The binder, a nanobody, covers a surface of the Spirochaetota UPF0102 protein SAMN04487977_10139 where helix, strand and loop residues meet, mixing hydrophobic side chains with acidic and other polar groups.

Target sequence: MNTKQIGDNGENRAVEYLISNGFAIIERNWRTKGGEVDIIAFKNDTIVFVEVKTLPNGTIDMIQRELNYQKRQRIIKTSKRFLLKHRQYSNSYIRFDVIVIDMPGLEPVYHIENAFTE

Starting binder sequence: EVQLVESGGGVVQPGGSLRLSCAASGFTFSNAIMAWYRQAAGIERELIASISSSGVPYYVDSVKGRFTISRDNSENTMYLQMNSLRAEDTGLYYCARIDLSRSAFIYWGQGTLVTVSS

The two are predicted to dock like this:
């Protein structure tokens, strides 16, 4: 599989995982001028902004590098823009999660809840 | 408070075996990713093996086939069975808890010394 096919496969598997765990999928690949959020999901009065990373040759250290400060700030900024446009979620709890796909040493779909905060 | 206490280190001849233990407290052990790191003199600590919360192991190439990581969630204990020991396995062995939430953090034990010498 090429890089795009690997990423699309990982995002589809992350969506399937979230649905099977009771999340409603609000949006996928939601974009602004300043960034993108891979999946936006909702469960138990919590809106969850999810980044998906497929790491078949990854190590624990790579997770830290893949979510560097600049990337986290872009996700946070983009999520705030989403919330401004979707005022029905203004009183919901907000969470930022990561789903890691196919990394050696982890389950094939590994969900990191609260991967970072604002 | 997270506490990790290693034991089982010692002096062995090449080809010998040791079993390391790590007793853990201060967190929900069954949910944690646990790992063994090794530090030889003058070198940074290096990951040698890890085990996910559901028991998925990972080994670096230099120990694959010789070392076995395991966990006993009922005893809050992780193990490293080290067989076919070599001189280059000499070092200080650290138990680690890897927390991937909140920007990833590694909690360390004090280490247990393994010396492989003829």
């Amino acid at each position: 599989m090429n890089t795009k096919q690997i990423g699309d496969n990982g995002e589809n598997r992350a969506v399937e995982y979230l649905i099977s765990n009771g999340f409603a999928i609000i949006e996928r690949n939601w974009r602004t001028k300043g960034g993108e959020v891979d999946i936006i999901a909702f469960k138990n009065d919590t809106i969850v902004f999810v980044e998906v990373k497929t790491l078949p040759n990854g190590t624990i250290d790579m997770i830290q590098r893949e979510l560097n400060y600049q990337k986290r700030q872009r996700i946070i900024k983009t999520s705030k823009r989403f919330l401004l446009k979707h005022r029905q979620y203004s009183n919901s709890y907000i969470r930022f999660d990561v789903i890691v796909i196919d990394m050696p040493g982890l389950e094939p779909v590994y969900h990191i809840e609260n991967a970072f905060t604002e | 408070e997270v506490q990790l206490v290693e034991s089982g280190g010692g002096v062995v001849q090449p080809g010998g075996s040791l079993r390391l233990s790590c007793a853990a407290s201060g967190f929900t052990f069954s949910n944690a990713i646990m790992a063994w790191y090794r530090q030889a003199a003058g070198i940074e600590r290096e990951l040698i093996a890890s085990i996910s919360s559901s028991g998925v192991p990972y080994y670096v190439d230099s120990v694959k086939g010789r070392f076995t990581i395991s966990r006993d969630n009922s005893e809050n204990t992780m193990y490293l069975q080290m067989n076919s020991l070599r001189a280059e396995d000499t070092g200080l062995y650290y138990c680690a808890r890897i927390d991937l939430s909140r920007s990833a953090f590694i909690y360390w034990g004090q280490g247990t010394l393994v010396t492989v010498s003829s």

All structures and outcomes here are computed predictions, plausible but untested by experiment. Numbering runs sequentially along each chain, without an antibody scheme. Each round mutates the working design, the best binder so far, and is judged against it.

What happens to predicted affinity for the target when Ile33 to Pro is introduced into the binder's CDR1? Predicted affinity falls sharply. Ile33 rests against target Leu106 and Tyr110, whereas the proline variant cannot be placed reliably on the target. Proline probably gives up hydrophobic contact and may also distort the backbone. The starting sequence remains the working design.

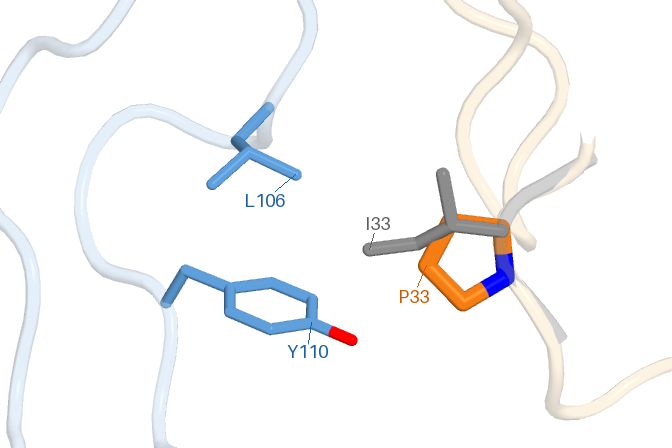
Ile33 to Pro near target Leu106 and Tyr110, with the variant laid onto the earlier design's pose, the old side chain gray, the new one orange and target residues blue. In every panel, a dashed line is a polar contact in that particular model; some don't hold up in repeat predictions, and the text doesn't count them.

Is any binding benefit expected from Arg102 to Tyr in CDR3? Yes, a large predicted benefit. Both residues form backbone-to-backbone hydrogen bonds with target Asn114 and Ala115, but tyrosine also lies against Asn114 and Thr117. Binder Ser103 gains a backbone hydrogen bond to target Gln64 as well. The ring seems to add a broad contact surface to the existing backbone pairing. Tyr102 is carried forward.

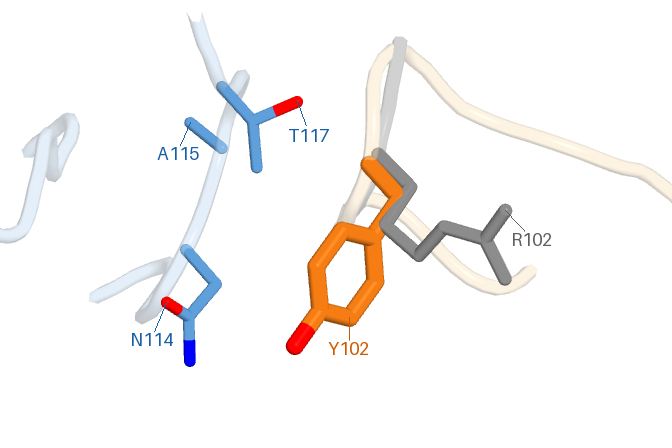
Arg102 to Tyr beside target Asn114, Ala115 and Thr117.

Would one expect Ser54 to Tyr, together with Ala104 to Thr, to weaken binding? Yes, much weaker binding is predicted. Ser54 in CDR2 hydrogen-bonds to target Glu107, and Ala104 in CDR3 sits against target Gln64. The variant has no dependable modelled pose. Either larger side chain might crowd its site, but their effects cannot be separated, and neither is kept.

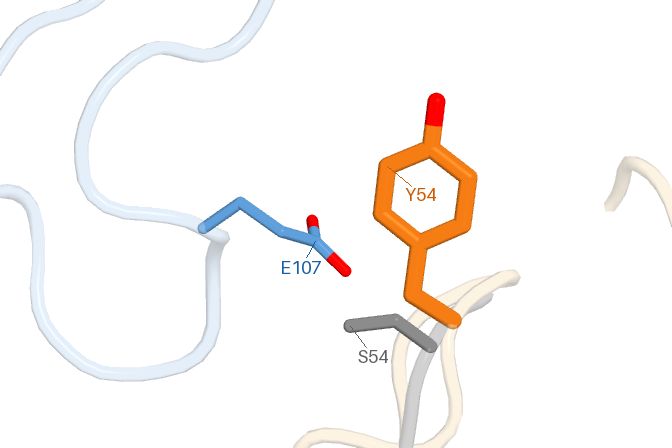
Ser54 to Tyr beside target Glu107.

Would a variant with Ser52 to Thr and Tyr102 to Glu be expected to bind better or worse than the working design? Far worse, by prediction. Ser52 touches target Leu106 and hydrogen-bonds to Glu107, while binder Tyr102 covers target Asn114 and Thr117. No trustworthy complex emerges for the variant. Trading the ring for a charge is a plausible cause, though threonine may contribute. Both are dropped.

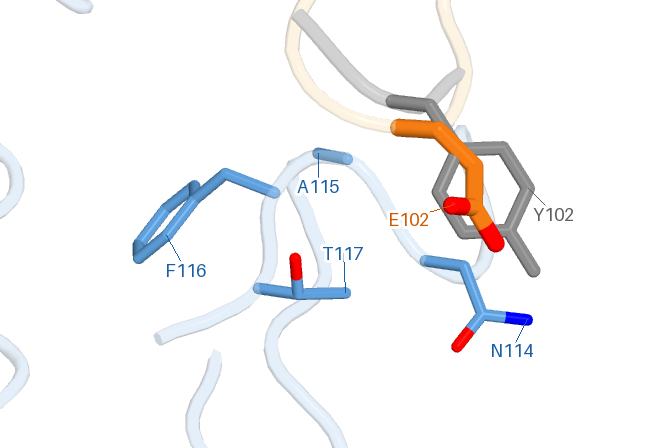
Tyr102 to Glu with target Asn114, Ala115, Phe116 and Thr117.

What happens to computed affinity when Phe105 to Lys is introduced into CDR3? It is predicted to hold steady. Neither side chain makes lasting contact with the target, which may explain why such different chemistry is tolerated. Binder Ser103 loses its backbone hydrogen bond to target Gln64 at no evident cost. The working design keeps Phe105 in this round.

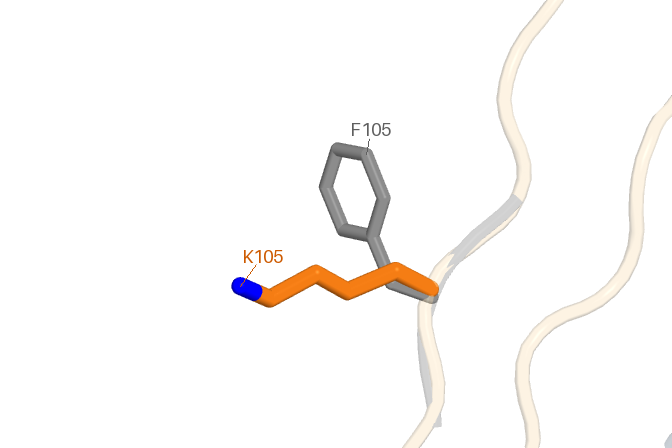
Phe105 to Lys, with no target residue close enough to draw.

Does any modelled binding benefit come from Ile106 to Tyr in CDR3? Yes, a benefit is predicted. Isoleucine has no consistent partner on the target, whereas tyrosine hydrogen-bonds to target Asp61. Its length and hydroxyl appear well suited to reaching that carboxylate. The bond between binder Ser103 and target Gln64 is lost again, but Tyr106 joins the working design.

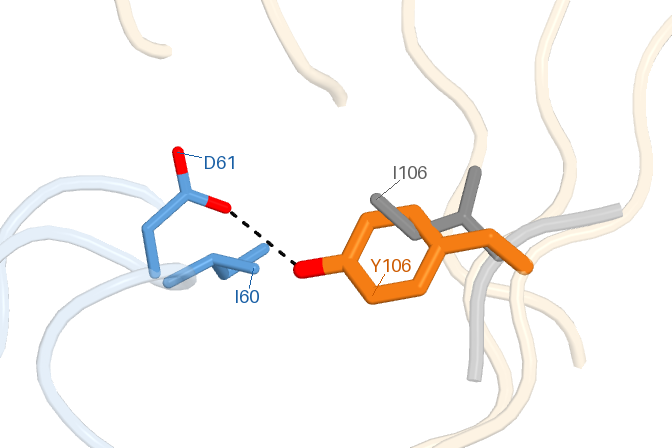
Ile106 to Tyr near target Ile60 and Asp61.

Is weaker binding predicted for Ser50 to Val in CDR2? Yes, the variant is expected to bind much less well. Serine only grazes target Ile60, while valine presses against it, and binder Leu100 gains contact with target Tyr110. However, binder Ser52 and Val56 both lose contact with target Leu106. The added bulk may shift CDR2, so that one local gain costs more elsewhere. Ser50 stays.

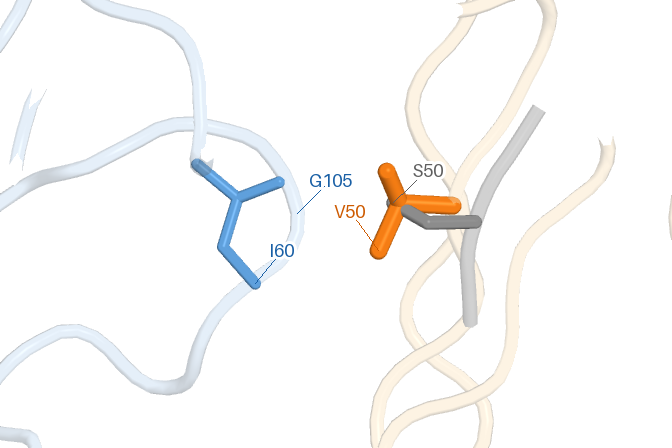
Ser50 to Val near target Ile60 and Gly105.

Would a variant combining Val56 to Ile with Ile98 to Tyr be expected to bind better or worse than the working design? Much worse, as modelled. Val56 in CDR2 lies on target Gly105 and Leu106, and Ile98 in CDR3 meets target Ile60. The variant finds no convincing binding position. Both mutations enlarge residues already touching the target, so crowding is plausible at either site. Neither is retained.

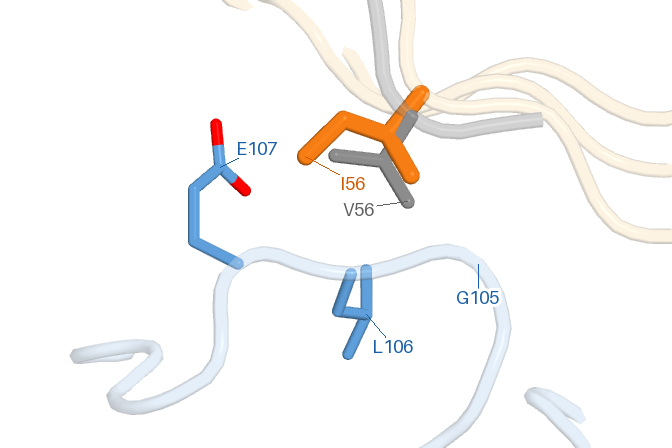
Val56 to Ile with target Gly105, Leu106 and Glu107.

How does modelled affinity respond when Pro57 to Ile and Phe105 to Lys are introduced together? Predicted affinity rises, and both are carried forward. Binder position 57 only brushes target Gly105 before and after, and position 105 still has no steady partner. Elsewhere, binder Val56 gains contact with target Glu107 and binder Leu100 with target Tyr110, while binder Ser52 leaves target Leu106. Since Lys105 alone was neutral in an earlier design, Ile57 is the likelier contributor, perhaps by letting CDR2 settle differently.

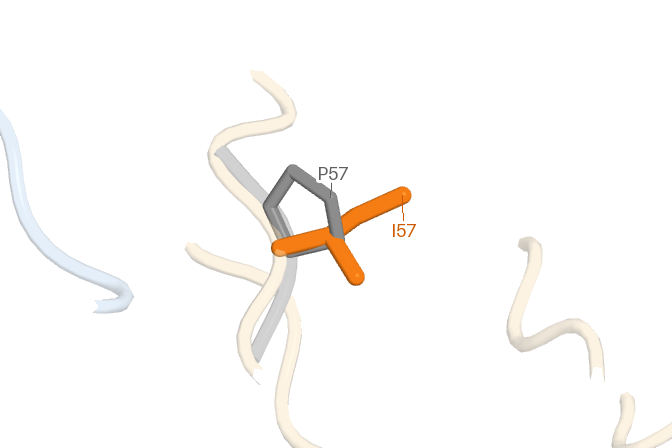
Pro57 to Ile, with no target residue near enough to show.

Is there any computed binding benefit from Tyr106 to Leu? None, as it is a predicted liability. Leucine has no hydroxyl to bond with target Asp61, and binder framework residue Tyr37 also stops packing against that aspartate. A new backbone hydrogen bond from binder Ala104 to target Gln64 apparently fails to compensate. Tyr106 stays, with further support for the value of its polar tip.

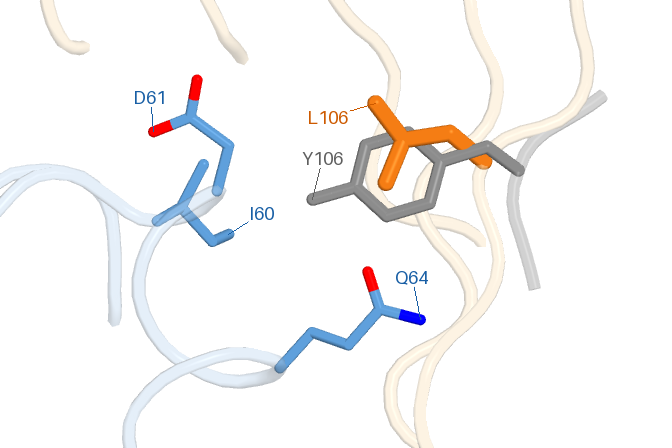
Tyr106 to Leu near target Ile60, Asp61 and Gln64.

Would one expect the Tyr58 to Gln variant to bind less well than the working design? Yes, far weaker binding is predicted. Both side chains at this CDR2 position touch target Thr59 and Pro104, and glutamine even adds a hydrogen bond to the backbone of target Gly58. The contacts alone do not explain the loss, though an aromatic ring may fit against proline better than a flexible amide does. Binder Tyr58 is retained.

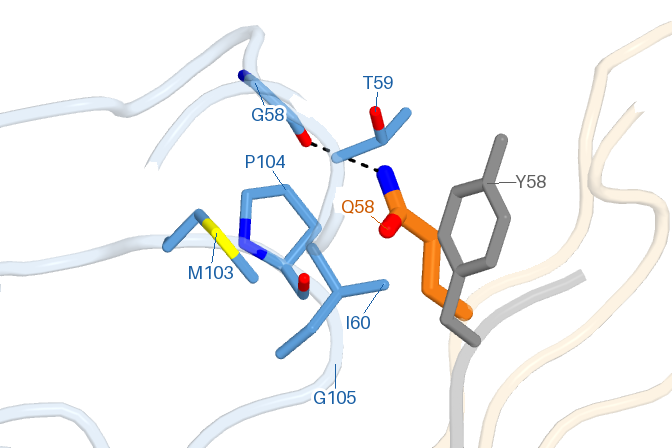
Tyr58 to Gln among target Gly58, Thr59, Ile60, Met103, Pro104 and Gly105.

Would the Ile57 to Thr variant be expected to bind better or worse? It is predicted to bind far worse. Either residue scarcely reaches target Gly105, and the differences lie elsewhere. Binder Tyr58 loses target Thr59, binder Leu100 loses target Tyr110, and binder Tyr102 shifts its packing from target Asn114 to Phe116. Position 57 may therefore influence how the whole binder sits. Ile57 stays.

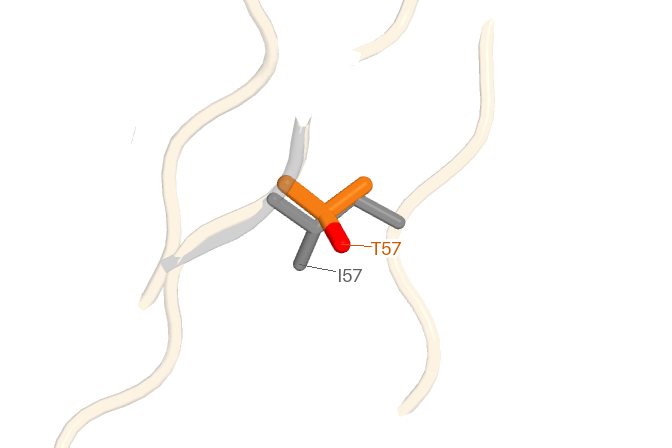
Ile57 to Thr, with no target residue within drawing range.

What happens to predicted affinity with Tyr58 to Phe plus Tyr106 to Pro? Computed affinity drops steeply. Phe58 preserves the contacts with target Thr59 and Pro104, but Pro106 loses the bond to target Asp61. Binder Ile33 and Leu100 leave target Ile60, and binder Tyr102 loses its backbone bond with target Asn114, although binder Leu47 and Ser101 gain contacts. Proline may reshape CDR3, but this pairing cannot establish that Phe58 is harmless. Both are set aside.

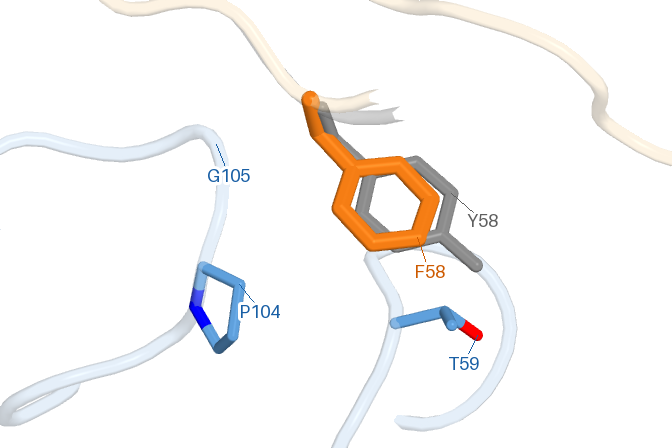
Tyr58 to Phe beside target Thr59, Pro104 and Gly105.

Does Ser101 to Tyr in CDR3 offer any modelled binding benefit? No, it is a large predicted liability. Serine lightly skims the target from Ile112 to Ala115, while tyrosine settles against Asn114. That contact does not account for the result, although a bulky ring could strain the loop beside its backbone pairing with the target. Ser101 remains.

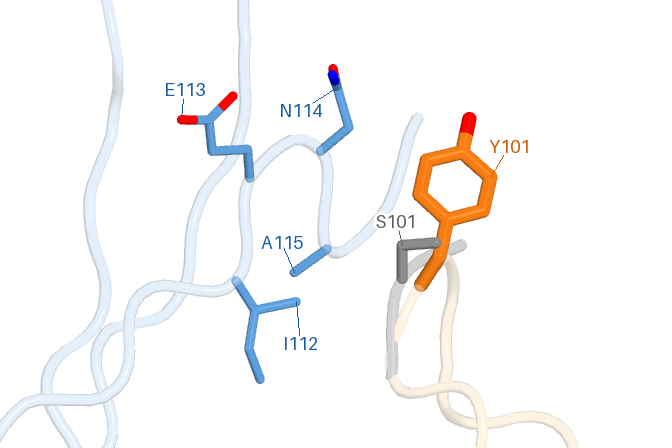
Ser101 to Tyr alongside target Ile112, Glu113, Asn114 and Ala115.

Would one expect poorer binding from Ser52 to Thr together with Leu100 to Thr? Yes, much poorer binding is predicted. Thr52 keeps the hydrogen bond to target Glu107 and adds contact with Leu106. In CDR3, Leu100 touches target Ile60, Ile63, Tyr110 and Ile112, and threonine loses Ile63 while adding a hydrogen bond to Tyr110. Binder Ile33 also loses target Leu106. A shorter, polar residue probably suits this hydrophobic patch poorly, but neither mutation is isolated here, and neither is kept.

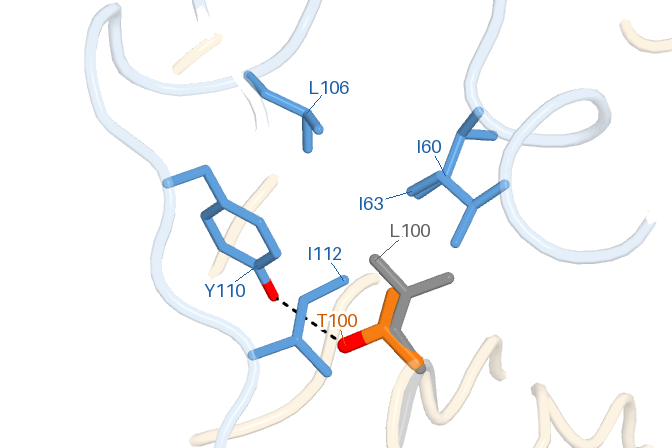
Leu100 to Thr among target Ile60, Ile63, Leu106, Tyr110 and Ile112.

Is the Ala104 to Gln variant expected to bind better or worse than the working design? Worse, according to the prediction. Glutamine maintains contact with target Gln64 and adds a backbone hydrogen bond to it. Meanwhile, binder Ser103 loses its backbone pairing with target Ala115, and binder Tyr102 no longer rests on target Asn114. The longer side chain may displace its neighbors, and Ala104 stays.

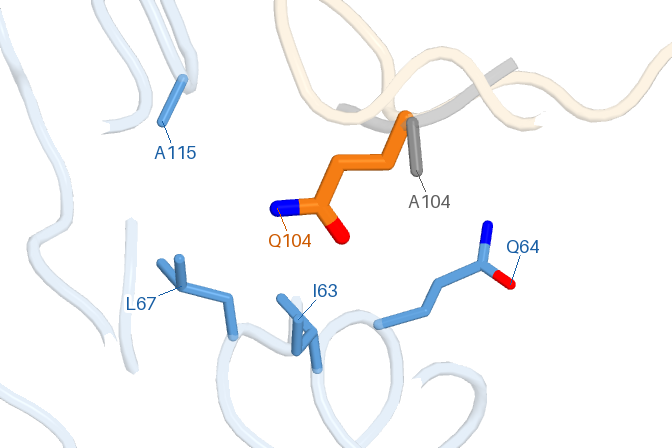
Ala104 to Gln near target Ile63, Gln64, Leu67 and Ala115.

What does Leu100 to Val do to predicted affinity? Modelled affinity falls a long way. Valine still reaches target Ile60, Ile63 and Ile112 but misses Tyr110. Binder Tyr102 also loses its backbone bond with target Asn114 and its packing against Asn114 and Thr117. Hydrophobic character alone seems insufficient, and leucine's reach may help position the rest of CDR3. Leu100 is retained.

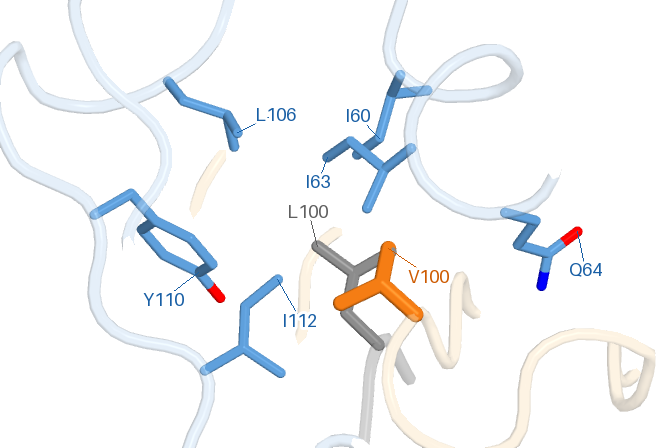
Leu100 to Val with target Ile60, Ile63, Gln64, Leu106, Tyr110 and Ile112.

Is any binding benefit expected from Leu100 to Ile? None, and the predicted cost is large. Isoleucine keeps target Ile63, Tyr110 and Ile112, but both it and binder Ile33 lose target Ile60. Binder Tyr102 gives up its backbone bond and packing with target Asn114. New contacts, from binder Ser101 to target Gln64 and Ala115 and from binder Tyr102 to target Arg72, do not appear to compensate. Because the two side chains are the same size, the branching pattern probably matters. Leu100 stays.

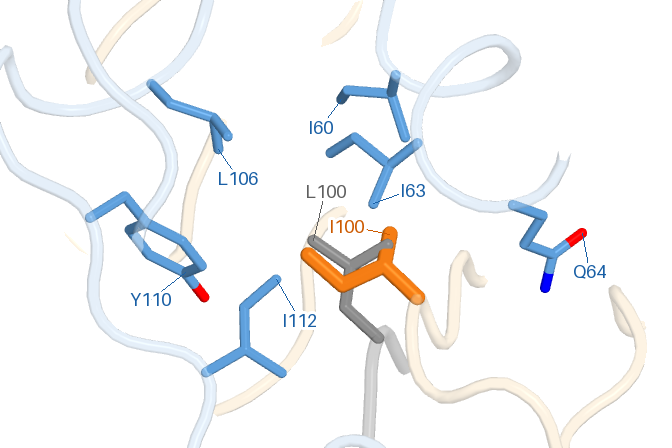
Leu100 to Ile amid target Ile60, Ile63, Gln64, Leu106, Tyr110 and Ile112.

Would one expect the Val56 to Asn variant to bind less well? No, comparable binding is expected. Asparagine keeps valine's contacts with target Gly105 and Leu106 and loses the one with Glu107, which binder Ser54 now leans against. This site seems to tolerate a polar residue of similar size. The working design keeps Val56.

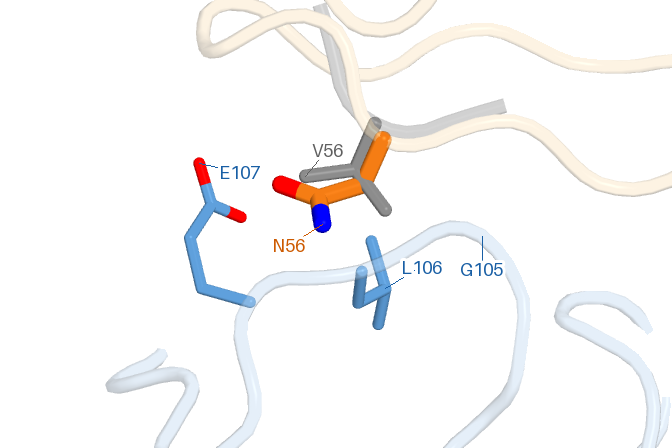
Val56 to Asn beside target Gly105, Leu106 and Glu107.

The best design overall carries Pro57 to Ile, Arg102 to Tyr, Phe105 to Lys and Ile106 to Tyr. It is predicted to bind far better than the starting design, and its interface is modelled with confidence.

Final binder sequence: EVQLVESGGGVVQPGGSLRLSCAASGFTFSNAIMAWYRQAAGIERELIASISSSGVIYYVDSVKGRFTISRDNSENTMYLQMNSLRAEDTGLYYCARIDLSYSAKYYWGQGTLVTVSS

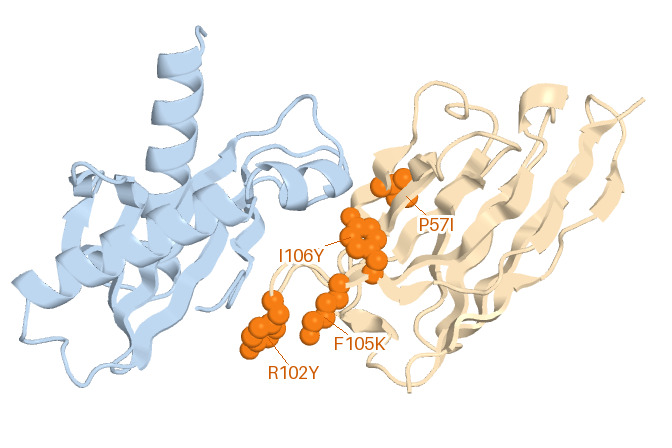
The whole final complex, with the target pale blue, the binder pale orange and the side chains that differ from the start as orange spheres.

Against this target, the predictions favor a closely fitted hydrophobic center with hydrogen bonds around it. Binder Leu100 covers target Ile60, Ile63, Tyr110 and Ile112, supported by binder Ile33 and Ile98. Binder positions 102 and 103 pair with the backbone of target Asn114 and Ala115, with tyrosine favored at 102, probably for its added packing. The target's acidic residues are met by hydroxyls: Asp61 by binder Tyr37 and Tyr106, and Glu107 by binder Ser52 and Ser54.

Elsewhere in the binder, the predictions favor tyrosine at 58, isoleucine at 57 and small residues at 50, 101 and 104, while tolerating asparagine at 56 and either phenylalanine or lysine at 105. They argue against proline at 33, beta-branched residues at 100 and aliphatic replacements for Tyr106. They also discourage adding a local contact at the expense of CDR2's fit on the target or CDR3's backbone pairing with it.